# Designing an antibody against a DUF503 protein

The target is a DUF503 domain-containing protein from unclassified Candidatus Omnitrophota.

Target sequence: MFVGCLKADIFIPYSRSLKDKRRVIRRIKHKVRNNFNVSVAEKPSDKWQTCELSFVCVNYAKDFVDKTISSIEKFISLDRDVQLVGIKIDVI

Starting antibody Fv, with the heavy (H:) and light (L:) chains each numbered sequentially: VH: EVQLVESGGGLVQPGGSLRLSCAASGFTVGGQEIHWVRQAPGKGLEWVASITIAFDTISYADSVKGRFTISADTSKNTAYLQMNSLRAEDTAVYYCARLLYSYGNYWGQGTLVTVSS VL: DIQMTQSPSSLSASVGDRVTITCRASQSIYFLLAWYQQKPGKAPKLLIYSADTLESGVPSRFSGSRSGTDFTLTISSLQPEDFATYYCQQSYSTPWTFGQGTKVEIK

Computed backbone of the complex, before any changes:
Amino acid sequence: MFVGCLKADIFIPYSRSLKDKRRVIRRIKHKVRNNFNVSVAEKPSDKWQTCELSFVCVNYAKDFVDKTISSIEKFISLDRDVQLVGIKIDVI
Amino acid sequence: EVQLVESGGGLVQPGGSLRLSCAASGFTVGGQEIHWVRQAPGKGLEWVASITIAFDTISYADSVKGRFTISADTSKNTAYLQMNSLRAEDTAVYYCARLLYSYGNYWGQGTLVTVSS
Amino acid sequence: DIQMTQSPSSLSASVGDRVTITCRASQSIYFLLAWYQQKPGKAPKLLIYSADTLESGVPSRFSGSRSGTDFTLTISSLQPEDFATYYCQQSYSTPWTFGQGTKVEIK
Repeated sequence: MFVGCLKADIFIPYSRSLKDKRRVIRRIKHKVRNNFNVSVAEKPSDKWQTCELSFVCVNYAKDFVDKTISSIEKFISLDRDVQLVGIKIDVI
Repeated sequence: EVQLVESGGGLVQPGGSLRLSCAASGFTVGGQEIHWVRQAPGKGLEWVASITIAFDTISYADSVKGRFTISADTSKNTAYLQMNSLRAEDTAVYYCARLLYSYGNYWGQGTLVTVSS
Repeated sequence: DIQMTQSPSSLSASVGDRVTITCRASQSIYFLLAWYQQKPGKAPKLLIYSADTLESGVPSRFSGSRSGTDFTLTISSLQPEDFATYYCQQSYSTPWTFGQGTKVEIK
């Protein structure tokens, strides 16, 4: 059994308020949960242009965990409203 | 259009000091990770330092810790590398770069620092 | 620090050849590996990020792959503009580290 964890530091260049941040981050969380079998958590913060998201998945196939993690990273990196500026990966 | 322009290179004696500047346009320095990478003549690339203001992160290569200081001034949209106690092995072209974990990486054209007697 | 061991250090090839360059990380870096091309007097240019993803505008003859801590850059059919030095770089942890470079020359 393998557990994959991705911690993503996200910059939101066009956000002007916490409302703007929530709209962008909710959309990303919704899309990720709909396309991947993962748990998603957002670190609480009052900063309106930054966000830390964590993703966790489990599978008996290591390749599936690796692919899920890399697919989520690619998905976020291609989003027009955000920039992925930090990543931490751990597969146990 | 994203641009990074390095300045401040030149000839300096061993033990001397020099401050490099990296003027950015087309993006805001405060939210982005800015890196300094150097290349000695005829040699490979060596990462030197990085700063991310939005996430309060500064990092240095072991070869420059205690001698070099990276900083940024968001009001001027400029990053800096203060280089003290310079040595001959610090001679290199110094690049400033915006490096992301995805597409959109940009490099300046570099500024030459020569440390010699 | 994570050491990136790149091989070969140089190679000679003809236009149209298939070229393979390898890079080994001293520990797991997952997929956090980039490939750069550098021509003399120029800044490095990103070719591939996240081990296997082409940067926008990079020709499809370039590809990247990963097997554990071993990473491969492949040029399927070498072109005259591909004669350059190639570097791998890990972005898993600071200090970021580069491979030593592979110079690709005309045979």

All structures and binding outcomes here are computed predictions, not measurements.

## CDR-H2 and CDR-L2

Is the antibody predicted to bind the target better with H:Phe55Gln? No, far worse. In the starting design, our first baseline, this CDR-H2 phenylalanine lies against Asp9, Thr50 and Val85 on the target's strands (unprefixed residues are always the target's). With glutamine, the antibody has no reliable modelled position on the target. A flexible polar amide is probably a poor substitute for a broad ring covering this surface, so the phenylalanine stays.

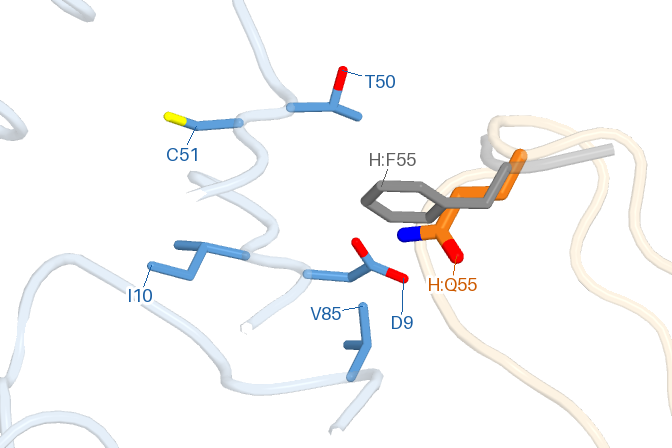
H:Phe55Gln, laid onto the earlier pose near Asp9, Thr50 and Val85, with the old side chain gray, the new one orange and target residues blue. Dashes in these pictures mark polar contacts in a single prediction; the text follows the consensus of the predictions, so the two can differ.

Is predicted binding preserved, improved or reduced following L:Ser50Lys? Improved. The serine in CDR-L2 forms a hydrogen bond with Glu73 on a target helix. Lysine rests against that glutamate and forms a salt bridge with it, so pairing opposite charges is a likely source of the gain.

The surroundings adjust too. H:Tyr101 now packs against Glu73 and hydrogen-bonds to it, and L:Tyr92 bonds to the backbone of Ile89, while L:Phe31 loses contact with Ile69 and L:Leu32 with Ile89. This variant becomes the baseline.

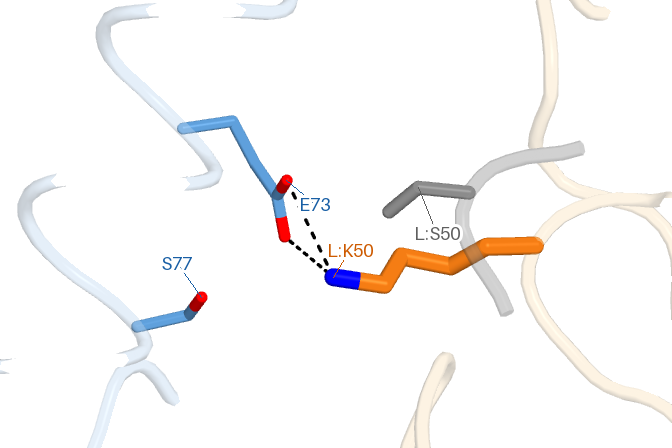
L:Ser50Lys beside target Glu73 and Ser77.

## The heavy-chain loops along the target's strands

Suppose we swap in H:Gln32Arg: would that be an upgrade for predicted binding? No, a large downgrade. The glutamine in CDR-H1 hydrogen-bonds to Gln83, and arginine does the same, but H:Tyr101 loses its packing against Ile87. The longer, charged side chain may fit less comfortably beside a neutral partner, though the contacts hardly account for so large a drop. We keep the glutamine.

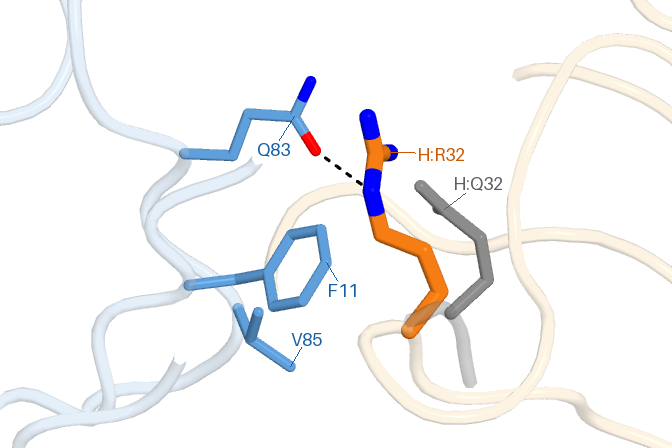
H:Gln32Arg with target Phe11, Gln83 and Val85.

Does combining H:Phe55Ile with H:Asp56Tyr compromise binding? Yes, predicted binding is badly compromised. In the baseline, H:Phe55 covers Asp9, Ile10, Thr50 and Val85, and H:Asp56 forms a salt bridge with Lys47 in a target loop. The variant has no trustworthy docked structure from which to read new contacts.

Isoleucine is hydrophobic but lacks a flat ring, and tyrosine lacks the negative charge that complements lysine. Either loss could matter, and this pair cannot separate them. Neither change is kept.

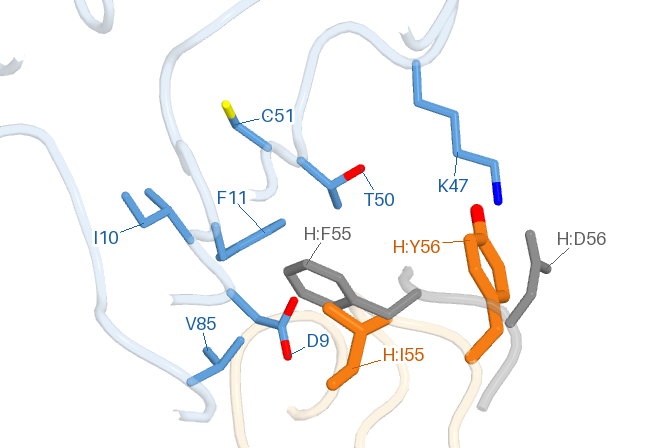
H:Phe55Ile and H:Asp56Tyr near target Asp9, Ile10, Lys47, Thr50 and Val85.

How would H:Ala54Thr together with H:Phe55Lys change the interaction with the target? It is predicted to weaken it greatly. The baseline's alanine touches Phe11, and its backbone hydrogen-bonds to Lys47, right beside the ring of H:Phe55. After the changes, the placement of the antibody is again uncertain.

Threonine adds a branch close to the backbone, and lysine puts a charge where the ring sat. Losing the ring is a plausible cause, given the result with glutamine alone, but threonine's share is unknown. The baseline stands.

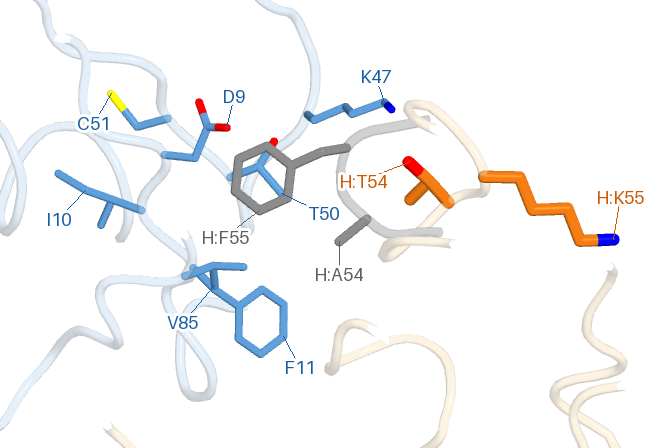
H:Ala54Thr and H:Phe55Lys, laid onto the earlier pose near target Asp9, Phe11, Lys47, Thr50 and Val85.

Can H:Gly30Tyr be regarded as beneficial for engaging the target? Yes, it is predicted to be beneficial. Glycine at this CDR-H1 position makes no consistent contact with the target, whereas tyrosine reaches Phe11 and packs against it. Aromatic rings can bury nonpolar surface against one another, and this one probably helps by extending the interface from a previously unused position. The tyrosine joins the baseline.

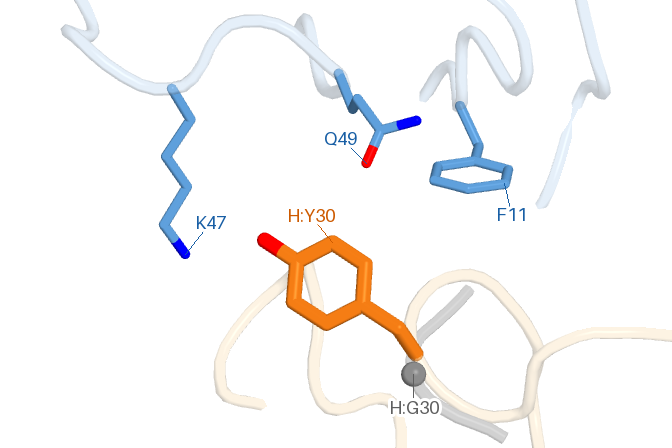
H:Gly30Tyr with target Phe11, Lys47 and Gln49.

## The light-chain loops and the heavy-chain contacts at Lys47 and Gln83

Does the modelled antibody bind better with H:Ala54Asn and L:Tyr30Leu? No, far worse. These changes fall in separate parts of the interface. H:Ala54 contributes its backbone hydrogen bond to Lys47, while L:Tyr30 in CDR-L1 lies against Ile89 and Val91 and hydrogen-bonds to the backbone of Val91.

No dependable binding arrangement emerges for the variant. Leucine offers neither a ring nor a hydroxyl, and asparagine might crowd CDR-H2 or alter its shape. We cannot tell which matters more, and both changes are dropped.

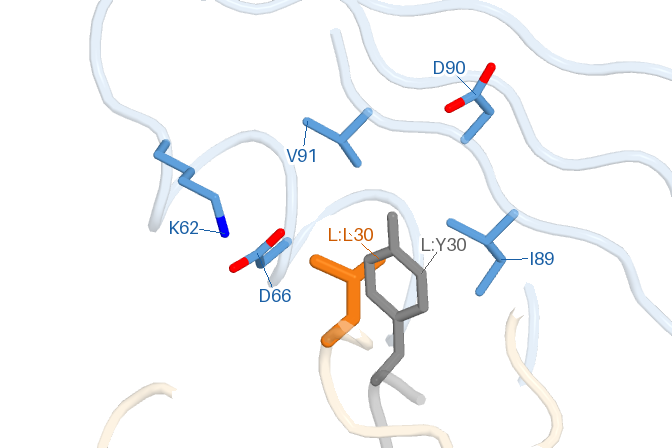
L:Tyr30Leu near target Ile89, Asp90 and Val91.

Would L:Tyr92Asn preserve, improve or reduce predicted binding? It is preserved, at about the same level. The tyrosine in CDR-L3 hydrogen-bonds to the backbone of Ile89, and the much smaller asparagine retains that link. Nearby, L:Tyr30 gains contact with Asp90 and L:Leu32 regains Ile89, with no clear net benefit. The aromatic ring seems dispensable here, at least while the hydrogen bond survives. The baseline keeps its tyrosine.

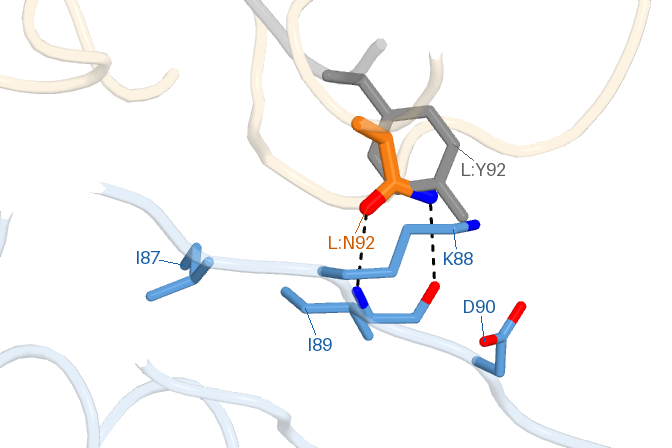
L:Tyr92Asn beside target Ile87, Lys88, Ile89 and Asp90.

Suppose we make H:Gln32Arg now that H:Tyr30 sits nearby: is that an upgrade? No, it is a predicted downgrade. Arginine again takes over the glutamine's hydrogen bond to Gln83, and this time no contact is lost elsewhere. The contacts leave the decline unexplained, which shows that keeping a hydrogen bond does not make two side chains equivalent. Glutamine remains.

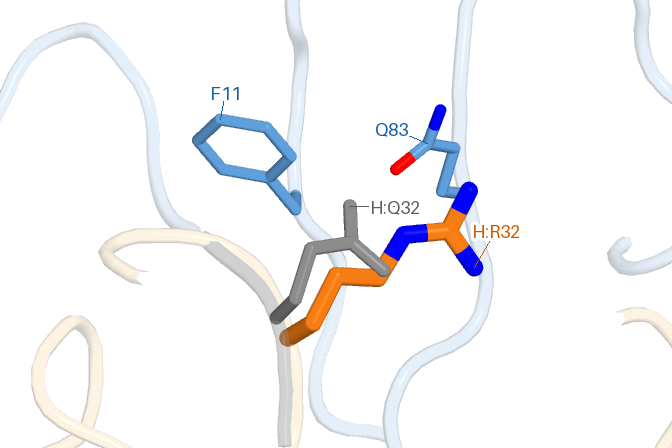
H:Gln32Arg near target Phe11 and Gln83.

Does L:Leu32Gly compromise predicted binding? Yes, severely. This CDR-L1 leucine makes a hydrophobic contact with Ile87, and glycine has no side chain to replace it. Its neighbour L:Phe31 also comes away from Glu73 and Ile87.

The heavy chain picks up contacts, with H:Thr28 against Phe11 and a backbone-to-backbone hydrogen bond from H:Tyr101 to Val85, but they do not compensate. The leucine probably both covers a nonpolar patch and helps hold its loop in position, and we retain it.

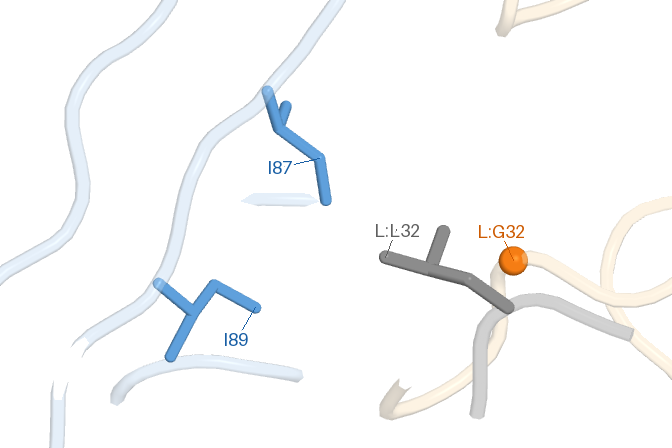
L:Leu32Gly beside target Ile87 and Ile89.

## CDR-H3 and the loops around it

How would H:Leu100Gln combined with L:Tyr92Asn affect the interaction? It is predicted to strengthen it. The leucine in CDR-H3 packs against Val85, whereas glutamine only grazes Leu84 and Val85. L:Asn92 behaves as before: the bond to the Ile89 backbone persists, L:Tyr30 gains Asp90 and L:Leu32 gains Ile89.

Because L:Tyr92Asn alone made little difference on this same baseline, the gain points to H:Gln100, either by itself or in concert with the asparagine. The contacts do not reveal why a looser, more polar residue should help. Both changes enter the baseline.

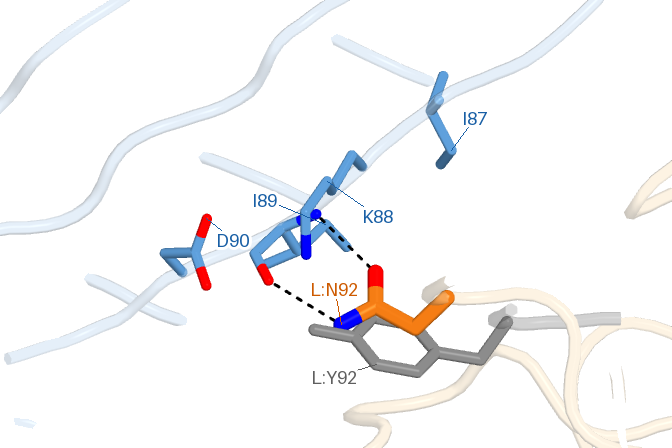
L:Tyr92Asn with target Ile87, Lys88, Ile89 and Asp90.

Can H:Gln32Arg with H:Tyr101Ser be considered beneficial for engaging the target? No, the pair is predicted to be detrimental. H:Tyr101 in CDR-H3 lies along Leu84, Val85, Gly86 and Ile87, and it both packs against and hydrogen-bonds to Glu73, linking strand and helix. Serine makes no lasting contact here, while arginine maintains the bond to Gln83.

H:Tyr103 now packs against Leu84 and bonds to the backbones of Ser77 and Leu84, yet this is not enough. Either change could contribute to the decline, and neither is carried forward.

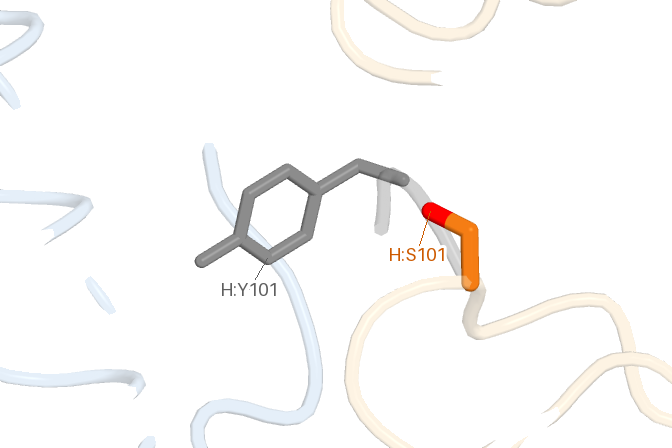
H:Tyr101Ser, with the old binder laid onto the new pose and no target residue close enough to be drawn.

Is the present baseline expected to bind better with H:Gln32Arg alone? No, worse. Arginine keeps the hydrogen bond to Gln83 and even adds packing against that residue, so lost contact is not the explanation. It has now fared worse than glutamine in each background tried. Perhaps confining a long, charged side chain without a salt bridge costs more than it returns. The baseline is unchanged.

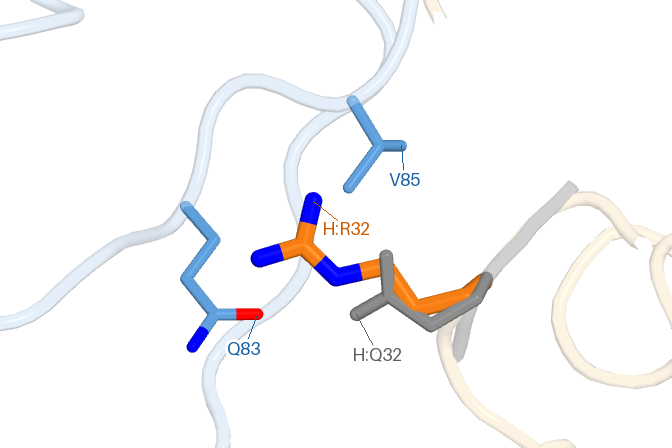
H:Gln32Arg beside target Gln83 and Val85.

Is predicted binding preserved, improved or reduced by H:Tyr101Ser on its own? Reduced. Serine manages a hydrogen bond to the backbone of Ile87, but gives up the tyrosine's bond to Glu73 and its broad packing over Glu73 and the strand from Leu84 to Ile87. Both residues carry a hydroxyl, so the tyrosine's advantage probably lies in the ring, which covers surface and holds that hydroxyl farther out. Tyrosine stays.

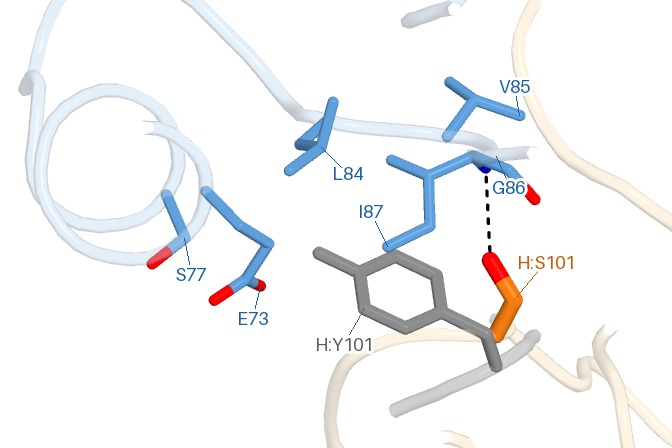
H:Tyr101Ser with target Glu73, Ser77 and the stretch from Leu84 to Ile87.

Suppose H:Tyr101Ser and L:Lys50Ser go in together: would that be an upgrade? No, the prediction is a downgrade. In the baseline both residues engage Glu73, the tyrosine through a hydrogen bond and the lysine through a salt bridge. The serines merely brush it, and the tyrosine's strand packing disappears. L:Phe31 regains Ile69 without making up the difference. Short side chains appear unable to hold this glutamate well, although the pair does not isolate the lysine's role. We adopt neither change.

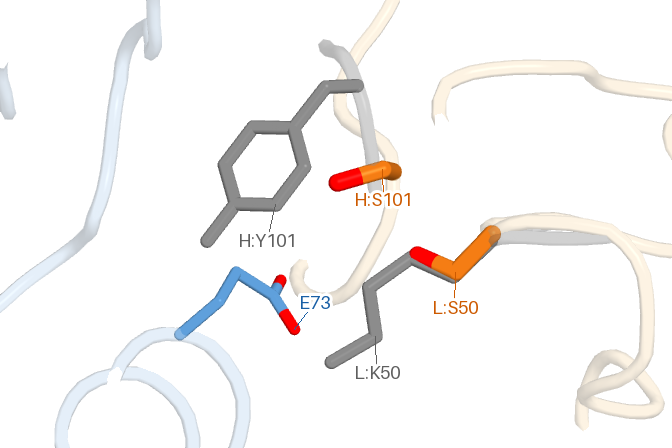
H:Tyr101Ser and L:Lys50Ser near target Glu73, with the old binder laid onto the new pose.

Does L:Lys50Ser compromise binding when H:Tyr101 is left in place? Yes, binding is predicted to suffer. The salt bridge and packing with Glu73 vanish, and serine finds no stable contact with the target. This mirrors the earlier gain from serine to lysine and supports the inference that reach and positive charge both suit this position. The lysine is retained.

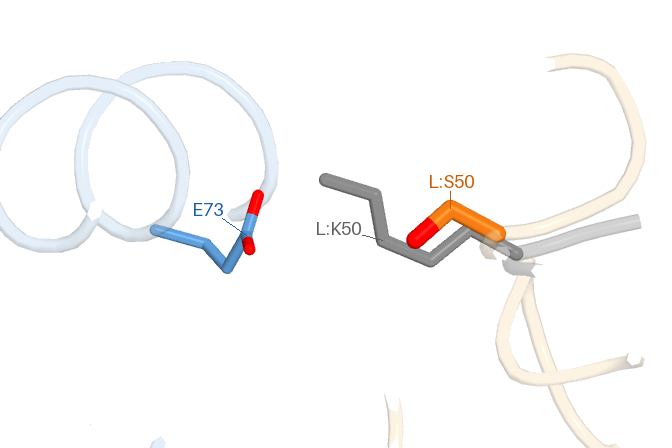
L:Lys50Ser beside target Glu73.

## What the target wants from a binder

The best design carries H:Gly30Tyr, H:Leu100Gln, L:Ser50Lys and L:Tyr92Asn. It is predicted to bind far better than the starting antibody, with a confidently modelled interface.

Final sequence: VH: EVQLVESGGGLVQPGGSLRLSCAASGFTVYGQEIHWVRQAPGKGLEWVASITIAFDTISYADSVKGRFTISADTSKNTAYLQMNSLRAEDTAVYYCARLQYSYGNYWGQGTLVTVSS VL: DIQMTQSPSSLSASVGDRVTITCRASQSIYFLLAWYQQKPGKAPKLLIYKADTLESGVPSRFSGSRSGTDFTLTISSLQPEDFATYYCQQSNSTPWTFGQGTKVEIK

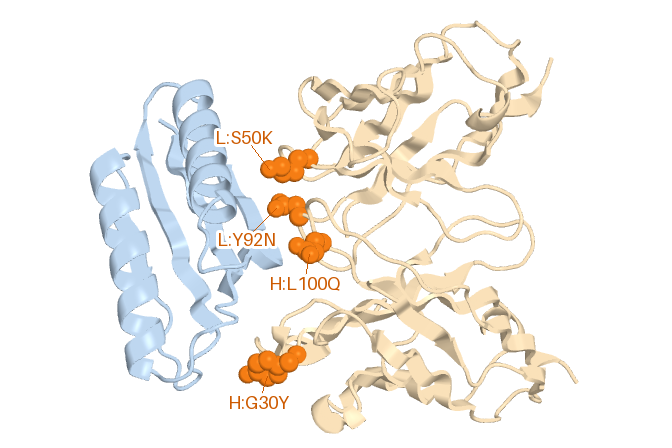
The whole final complex, with the target pale blue, the binder pale orange and side chains that differ from the start shown as orange spheres.

The predictions favor large, ring-bearing or hydrophobic side chains spread over the target's strands. H:Phe55 covers Asp9, Ile10, Thr50 and Val85, H:Tyr30 meets Phe11, H:Tyr101 spans Leu84 to Ile87, and L:Leu32 rests on Ile87 and Ile89. L:Phe31 and L:Tyr30 extend this coverage to the helix and to Val91, though neither was changed in isolation.

Among polar contacts, the predictions favor a long, positive residue at L:50 that pairs with Glu73, alongside the hydrogen bond from H:Tyr101. Gln83 is better served by glutamine than by arginine at H:32. At L:92, either tyrosine or asparagine can bond to the Ile89 backbone, and with asparagine there, glutamine is favored over leucine at H:100. H:Ala54 and H:Asp56 engage Lys47 and are sensible to keep, although they were only changed together with other residues.

The predictions argue against removing the ring at H:55, shrinking H:101 or L:50 to serine, cutting L:32 back to glycine, and placing arginine at H:32.